# Side-chain preferences of a minibinder against a surface-adhesin protein E-like domain

A phenylalanine on one of the target's loops marked the site, meeting the binder's first helix, its second helix and the loop between them. The target was a surface-adhesin protein E-like domain-containing protein from unclassified Betaproteobacteria, possibly represented by just one domain, and the binder was a three-helix minibinder of 63 residues. All structures and binding effects described here were predicted by computation, and none was measured in a laboratory.

Target sequence: MKKILFSNIKSFYLLLLVWFSFDAQAAEWVKYGSDGNGDNFYVDIESIKINDNIVIFSGLRDLAQPEKNFGSLSGTGKFKVDCAEKRTMLLAYNFFSLNMGKGELITAIPIRVKEWFYPPKNSIGNKQIKFLCNFNKQT

Starting binder: MKKITKEEIKEYVEENKDDLVAVATFMDDPLEGLASVLMRIIKEVGDGDYQDVKDVLKEVFEE

Co-folded model of the target and the binder:
């Protein structure tokens, strides 16, 4: 039986490491809207970084039906919101095979089309801006 | 002022198709939203026809 106890100790520590590794996920998705297709839109409030009127954050779109072009069920993105000009810009986006950013990464897009979008009133883009700019109580 | 042709618009949209799919993610009306973004890009380098932009987006994305 020599040193079987040490082997068991290694297995025990491995289980503990796996436990702590799962706790390392820091995203806190807060829903800020939905659209007429049953899709839900979230912000990771732990990701929010504020500099004056500019808010940088991670967002997620969770799909009711697979997306036409990639077949994804969700996507996560990095965004920039300008609270002074009421505009939003996508900086990067990831398409995932399952809901809520889970499953396999189908494709990652380091957005080259960096242009401001000025959302209409009562749109999901306007709700994004309102959520981020109200979260940013100081600009 | 350079007139931006429908064919040039189509080349740009096809080259950046994946970007545009992602950019449209948070738009209620992807056709109108993407058209507005593309018109801003076009205005930086010339003059383009809004209807050409919408027609190209339909050809590439809808059918």

Each mutant was compared with its parent, the best design up to that point.

## 1. A22Y+E62R

Binder Ala22, in helix 1, rested against target Tyr93, while Glu62 in helix 3 had no lasting partner. Predicted binding was far weaker, and no reliable pose emerged. Tyrosine may have been too bulky at position 22, although the edits were not separated.

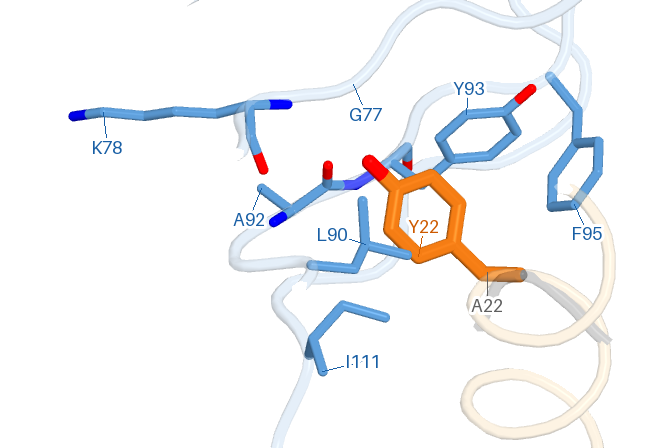
A22Y overlaid on the parent's pose near target Leu90, Tyr93 and Phe95, with the old side chain gray, the new one orange and target residues blue. In every panel, a dashed line is a polar contact in that particular model; a bond that most other predictions lack is treated as absent in the text.

## 2. M27F+G33A+S36K

Met27 in the binder's loop lay against target Phe117, which Gly33 and Ser36 of helix 2 only grazed. The mutant scored far below the parent and could not be placed with confidence. Every edit added bulk, possibly crowding the ring.

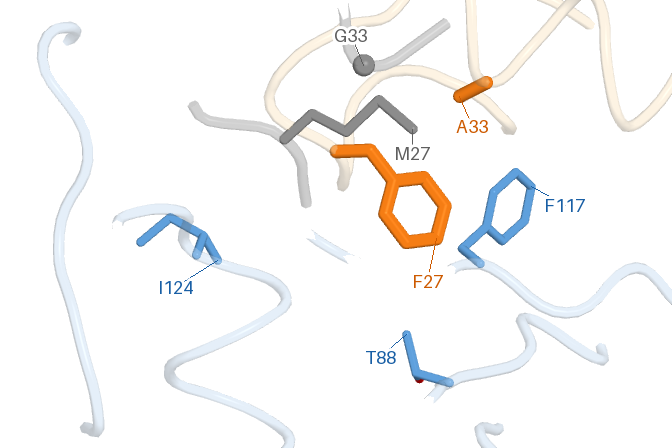
M27F+G33A beside target Thr88, Phe117 and Ile124.

## 3. A22K+S36F

The binder's Ala22 touched target Tyr93, and its Ser36 brushed target Phe117. Replacing both was predicted to be very harmful. The pose was uncertain, but a long, charged lysine plausibly fitted poorly on the largely hydrophobic surface around Tyr93.

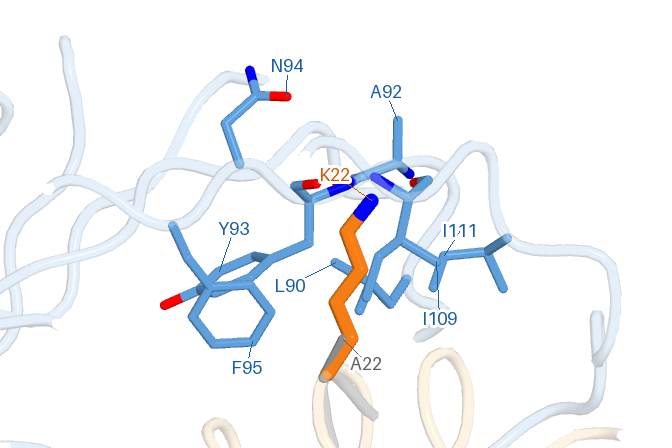
A22K overlaid on the parent's pose near target Tyr93, Phe95 and Ile111.

## 4. F26S+R40S+E62D

Binder Phe26 contacted target Phe79, Thr88 and Phe117, and binder Arg40 lay along target Glu115 and Tyr118, while position 62 had no steady contact. A large predicted loss followed. The binder adopted a different pose, in which Ser26 was disengaged and Ser40 hydrogen-bonded to target Arg61 and touched Phe95. Shortening both large side chains probably removed support for the original arrangement.

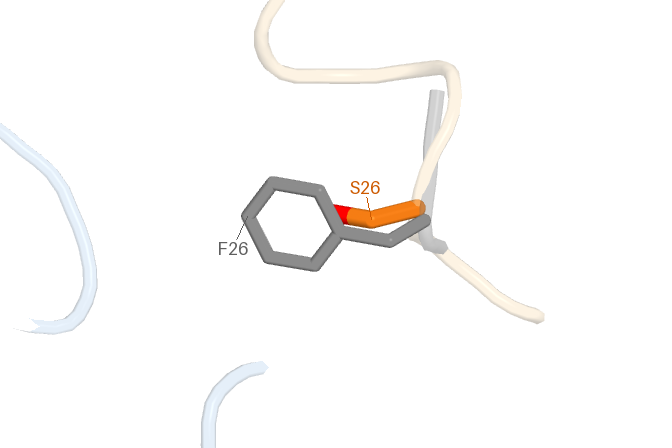
F26S with the parent overlaid on the mutant's pose and no target residue near enough to draw.

## 5. R40F+F61K

These edits replaced binder Arg40, which met target Glu115 and Tyr118, and binder Phe61, which skimmed target Lys68. Predicted binding was much weaker, with no dependable pose. Removing a positive charge beside the glutamate may have mattered, as may losing a hydrophobic residue from helix 3.

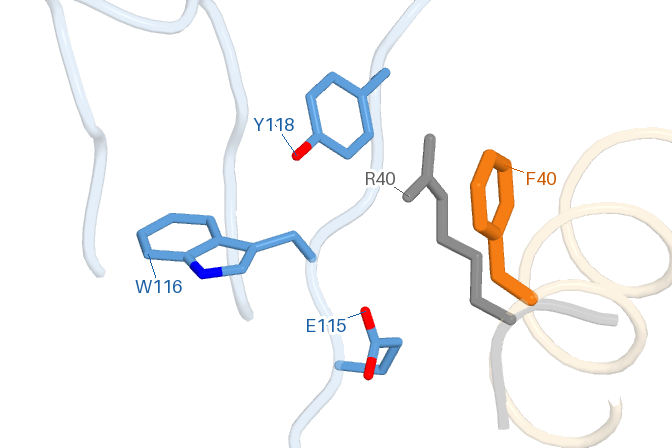
R40F overlaid on the parent's pose beside target Glu115, Trp116 and Tyr118.

## 6. N16Q+A22M

In helix 1, binder Asn16 touched target Val113 and binder Ala22 touched target Tyr93. Lengthening both brought a large predicted loss and left the pose unresolved. Aromatic, charged and now flexible hydrophobic replacements for Ala22 had fared alike, suggesting a size limit, though none was tested alone.

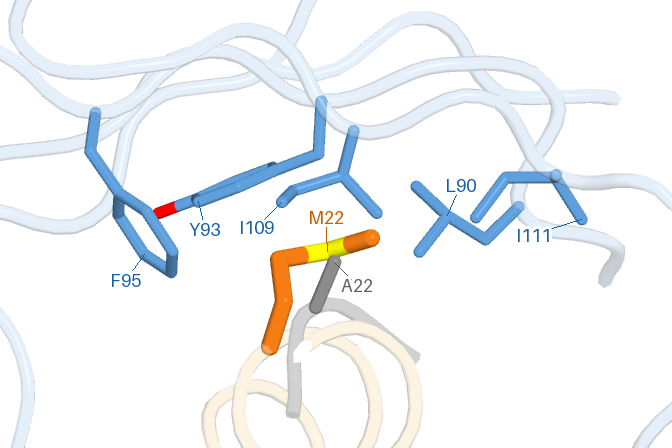
A22M among target Leu90, Tyr93, Phe95, Ile109 and Ile111.

## 7. V37I+E44K

On helix 2, binder Val37 contacted target Glu115 and Phe117, while binder Glu44 held its negative charge close to that same glutamate. The mutant scored above the parent, and both edits were carried forward. Ile37 kept the valine's partners, Lys44 formed a salt bridge with target Glu115, and binder Arg40 gained one too. Turning repulsion into attraction was the likeliest explanation, although the larger isoleucine may have contributed.

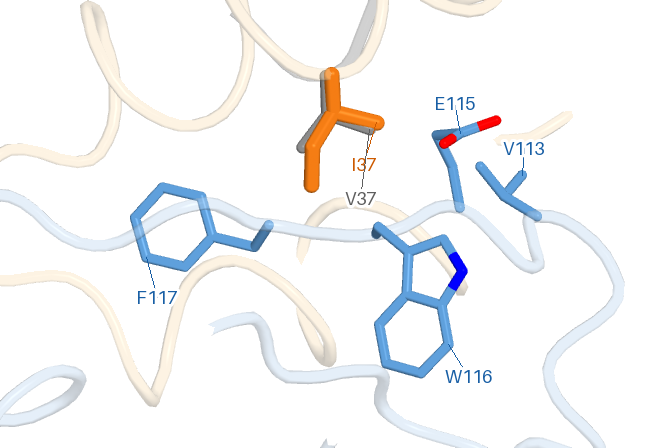
V37I beside target Val113, Glu115 and Phe117.

## 8. D19E+V21N+S36R

Binder Asp19 lay on the target loop from Ile111 to Val113, hydrogen-bonding to its backbone. The binder's Val21 touched target Asn69 and Phe70, and its Ser36 grazed target Phe117. The combination was predicted to be very harmful. Glu19 added a salt bridge to target Arg112, Asn21 hydrogen-bonded to target Glu67, and Arg36 brushed target Tyr118. However, binder positions 16, 21, 23 and 37 lost packing, which the polar gains apparently could not repay.

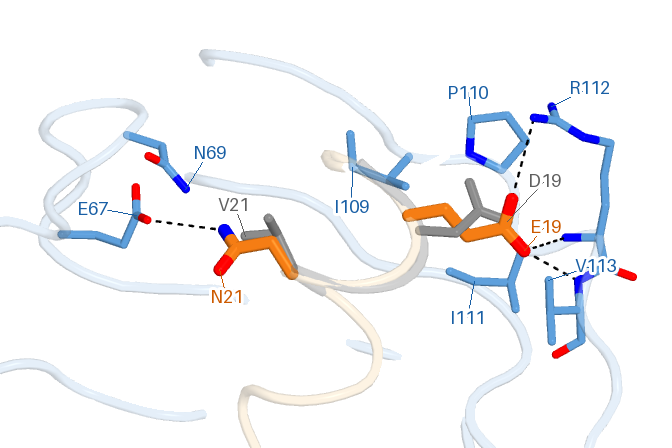
D19E+V21N with target Glu67, Asn69, Arg112 and Val113.

## 9. D28G+G33S

Binder Asp28 sat against target Ser123 and Ile124, hydrogen-bonding to the latter's backbone, while binder Gly33 scarcely reached target Phe117. The result was a large predicted loss. Ser33 now contacted that ring, but Gly28 held nothing, and the binder's Val23 and Arg40 lost a packing contact and a salt bridge, respectively. The aspartate had probably secured the loop by capping the start of a target helix.

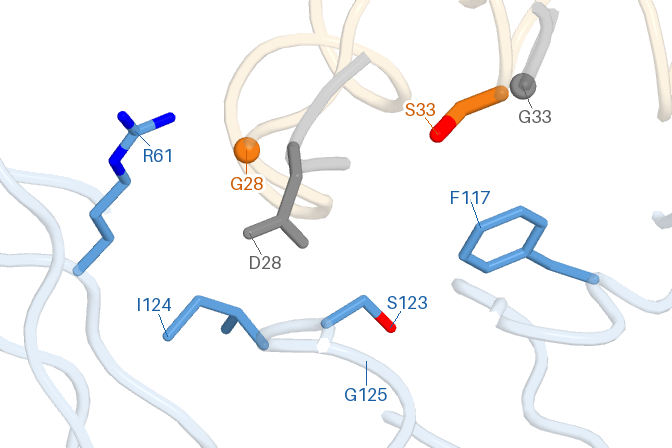
D28G+G33S near target Phe117, Ser123 and Ile124.

## 10. E15Q+M27T

The backbone of binder Glu15 hydrogen-bonded to target Arg112, and binder Met27 leaned on target Phe117. This mutant scored far below the parent. Gln15 disengaged, though Thr27 still reached the ring and binder Val21 gained contact with target Phe95. Either the lost charge near the arginine or the shorter loop side chain could have been responsible.

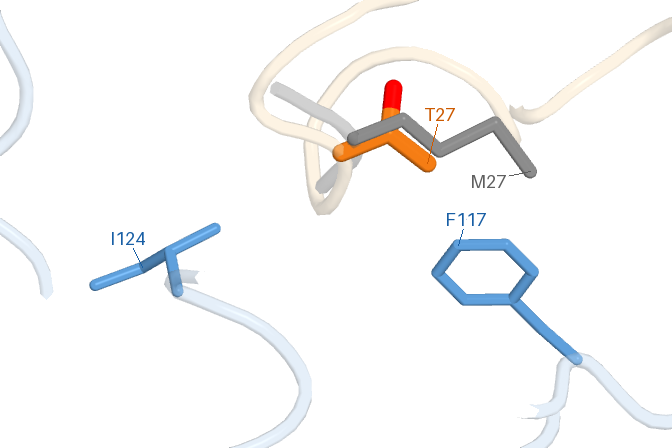
M27T beside target Phe117 and Ile124.

## 11. F26V+D28W+K44N

In this parent, binder Phe26 met target Phe41, Phe79 and Tyr93, binder Asp28 held target Ser123 and Ile124, and binder Lys44 paired with target Glu115. Predicted binding became far weaker, and no trustworthy pose was found. Separate parts of the interface had changed together, so no single edit could be blamed.

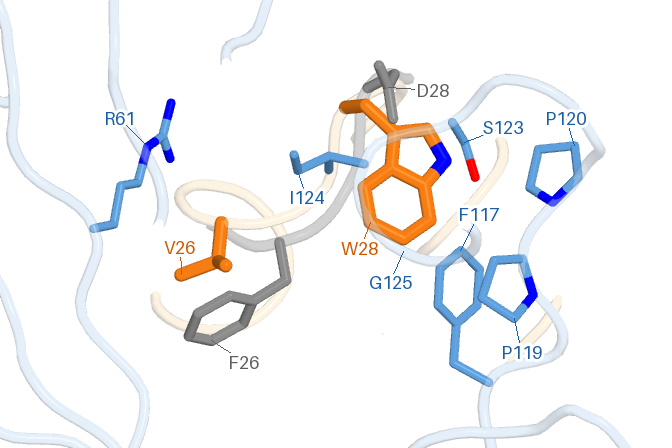
F26V+D28W overlaid on the parent's pose near target Arg61, Phe117, Ser123 and Ile124.

## 12. E15Y+R40K

Binder Glu15 bonded through its backbone to target Arg112, while binder Arg40 touched target Tyr118 and formed a salt bridge with Glu115. The pair was predicted to be harmful. Tyr15 added packing and hydrogen bonding to target Arg112, whereas Lys40 kept its neighbours but lacked the salt bridge. Arginine's reach and broad charged group may therefore have mattered beyond charge alone.

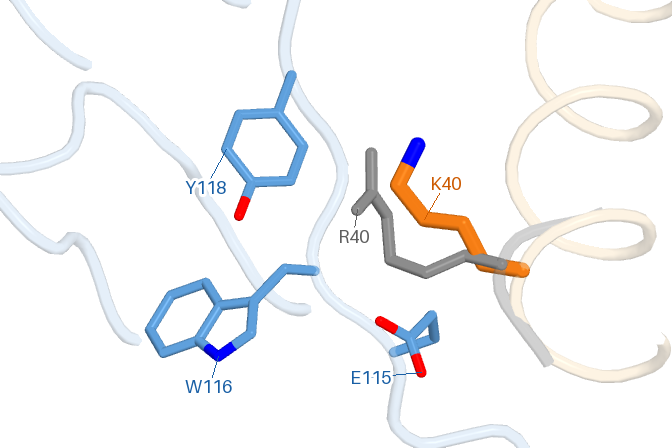
R40K beside target Glu115, Trp116 and Tyr118.

## 13. D19E+T25V+F26R

Binder Asp19 held the backbone of target Arg112 and Val113, binder Thr25 met target Arg61, Tyr93 and Phe95, and binder Phe26 occupied the aromatic patch around target Phe79. Predicted binding was weaker. Glu19 again paired with target Arg112, Val25 lost packing on target Arg61, and Arg26 left target Phe41 and Tyr93 for Phe117 and the Thr88 backbone. Binder Asn16 and Val23 also lost contacts, and Arg40 its salt bridge, suggesting a cost spread across the interface.

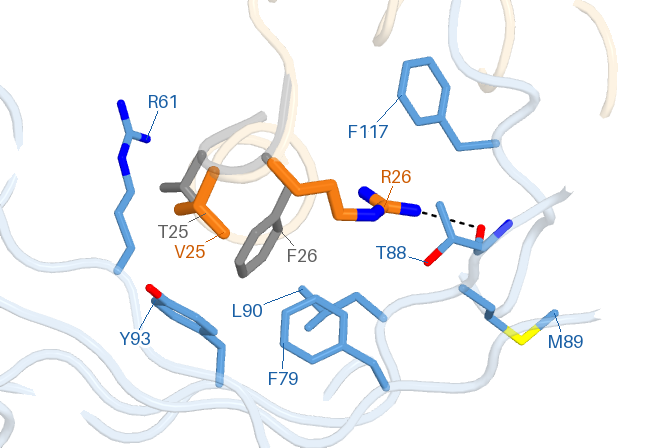
T25V+F26R among target Arg61, Phe79, Thr88, Tyr93 and Phe117.

## 14. D19S+D28G+R40E

The binder's Asp19 and Asp28 both hydrogen-bonded to target backbone, and its Arg40 paired with target Glu115. Changing them together gave a large predicted loss and no reliable placement. Presumably the backbone anchors were weakened while a repelling charge arrived beside the glutamate.

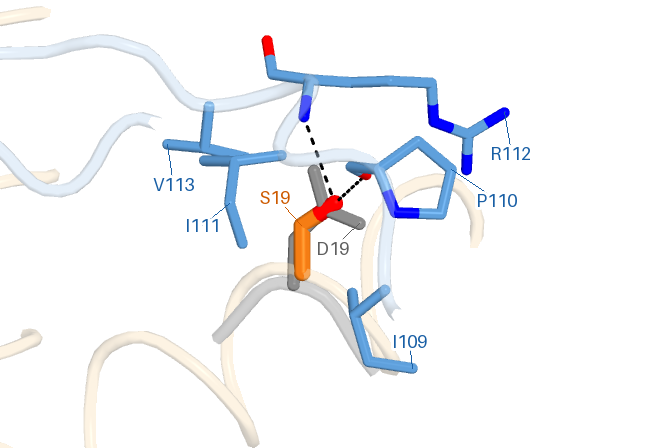
D19S beside target Ile111, Arg112 and Val113.

## 15. T25D+F26V

Binder Thr25 lay against target Arg61, Tyr93 and Phe95, and binder Phe26 against target Phe41, Phe79 and Tyr93. The edits were predicted to be harmless but offered no clear gain, so the parent was retained. Asp25 added a salt bridge to target Arg61 and a hydrogen bond to Tyr93, while Val26 no longer reached target Phe41. The new polar bonds may have offset the smaller hydrophobic contact.

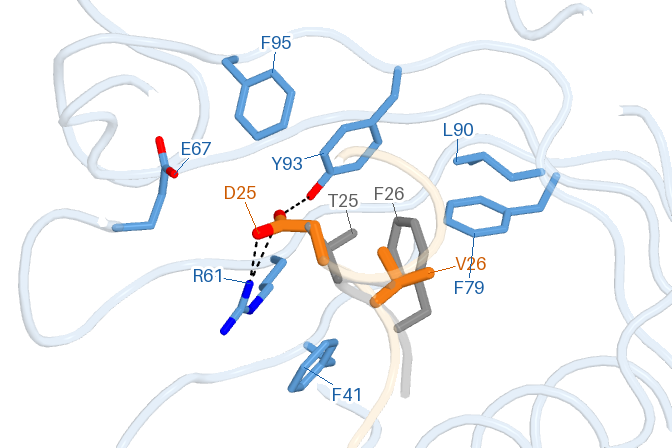
T25D+F26V with target Phe41, Arg61, Phe79 and Tyr93.

## 16. Y12D+D19P

Binder Tyr12 lightly touched target Val113, and binder Asp19 gripped the backbone of the same loop. The mutant scored far below the parent, without a credible pose. Proline could not reproduce the aspartate's hydrogen bonds and may also have distorted helix 1.

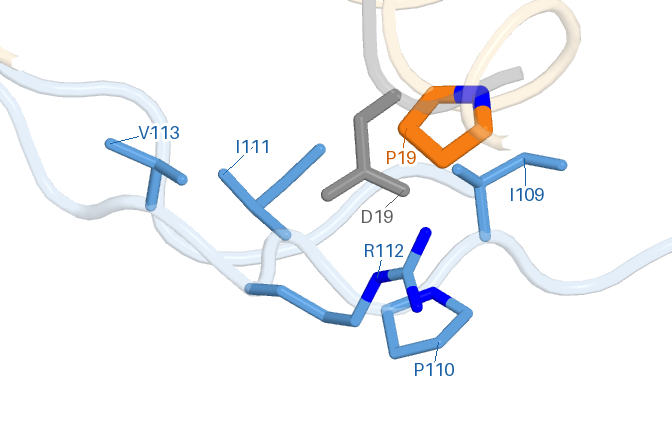
D19P beside target Ile111, Arg112 and Val113.

## 17. Y12H+V21A+T25I

The binder's Tyr12 grazed target Val113, its Val21 met target Asn69 and Phe70, and its Thr25 met target Arg61, Tyr93 and Phe95. Predicted binding was much weaker. Ile25 preserved the threonine's contacts, but His12 disengaged and Ala21 lost target Phe70. Thinner packing may have contributed. Binder Arg40 also parted from target Glu115, a change the local contacts did not explain.

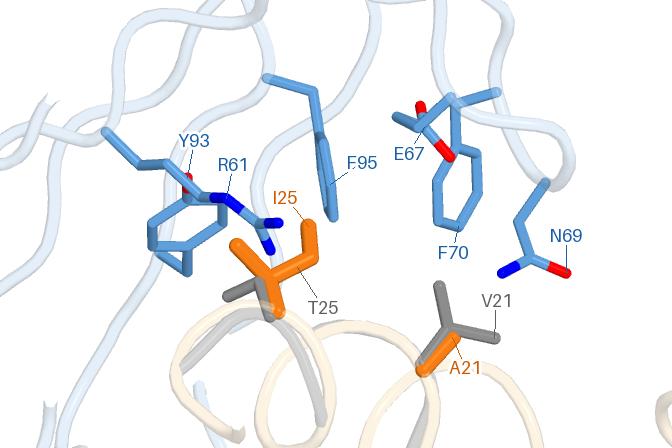
V21A+T25I near target Arg61, Asn69, Phe70 and Tyr93.

## 18. V21I+V23I

Binder Val21 contacted target Asn69 and Phe70, and binder Val23 contacted target Leu90 and Ile111. The edits were predicted to be helpful, and the mutant became the parent. Both isoleucines retained those partners, and Ile23 also reached target Val113. One extra carbon per side chain probably filled spare room without changing the hydrophobic character, though the share of each remained unknown.

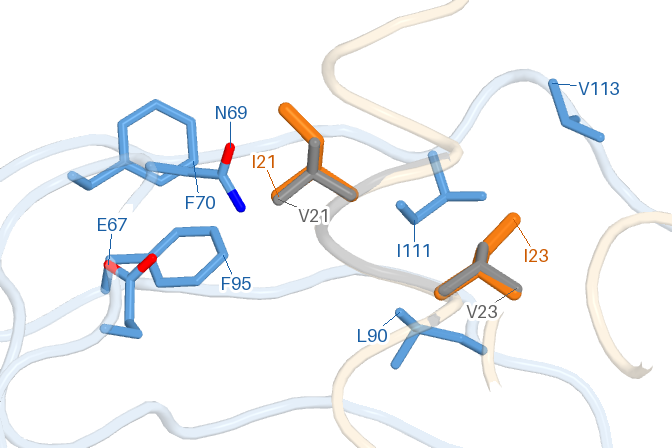
V21I+V23I among target Asn69, Phe70, Leu90, Ile111 and Val113.

## 19. K2R+E14L+T25Q

Binder Lys2 and Glu14 had no persistent target contacts, while binder Thr25 touched target Tyr93 and Phe95 and bonded through its backbone to Arg61. A predicted gain resulted, and the edits were kept. Gln25 added hydrogen bonds to target Arg61 and Glu67, and binder Phe26 gained contact with target Leu60. Because Arg2 and Leu14 remained unengaged, glutamine's ability to both donate and accept hydrogen bonds was a plausible cause, though it was not isolated.

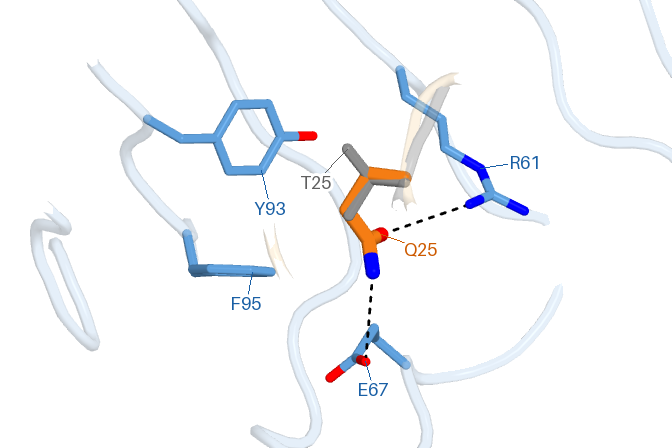
T25Q with target Arg61, Glu67, Tyr93 and Phe95.

## What the predictions favored

The best design combined K2R+E14L+V21I+V23I+T25Q+V37I+E44K. It scored far above the starting binder and had a confidently predicted interface.

Final binder: MRKITKEEIKEYVLENKDDLIAIAQFMDDPLEGLASILMRIIKKVGDGDYQDVKDVLKEVFEE

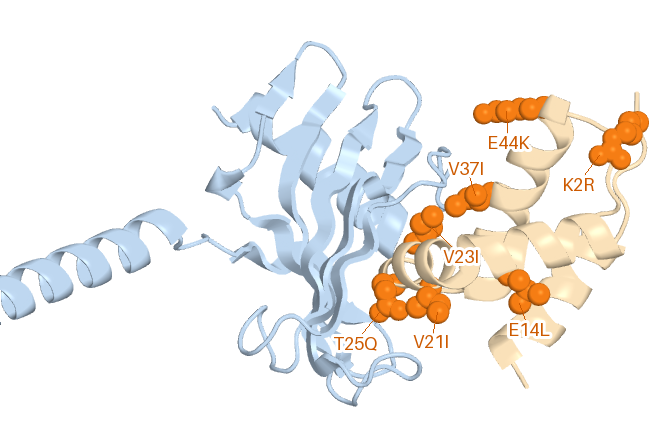
The final complex, with the target pale blue, the binder pale orange and side chains that differ from the start as orange spheres.

Since edits always came in groups, preferences at single positions remained inferences. Helix 1 carried most of the interface. There the predictions favored Asp19 against the backbone of target Arg112 and Val113, a small Ala22 against target Tyr93, and isoleucines at positions 21 and 23, facing target Phe70 and Ile111 respectively. Position 25 suited a polar side chain able to reach target Arg61 and Glu67. Binder Phe26 filled the aromatic patch around target Phe79, although valine was tolerated alongside Asp25.

In the binder's loop, the predictions favored keeping Met27 on target Phe117 and Asp28 on the backbone of target Ile124. In helix 2, they favored hydrophobic Ile37, with positively charged Arg40 and Lys44 around target Glu115. They argued against enlarging position 22, shrinking position 21, replacing either backbone-binding aspartate or Arg40, and placing negative charge near target Glu115. New polar bonds did not yield a predicted gain when established packing was lost with them.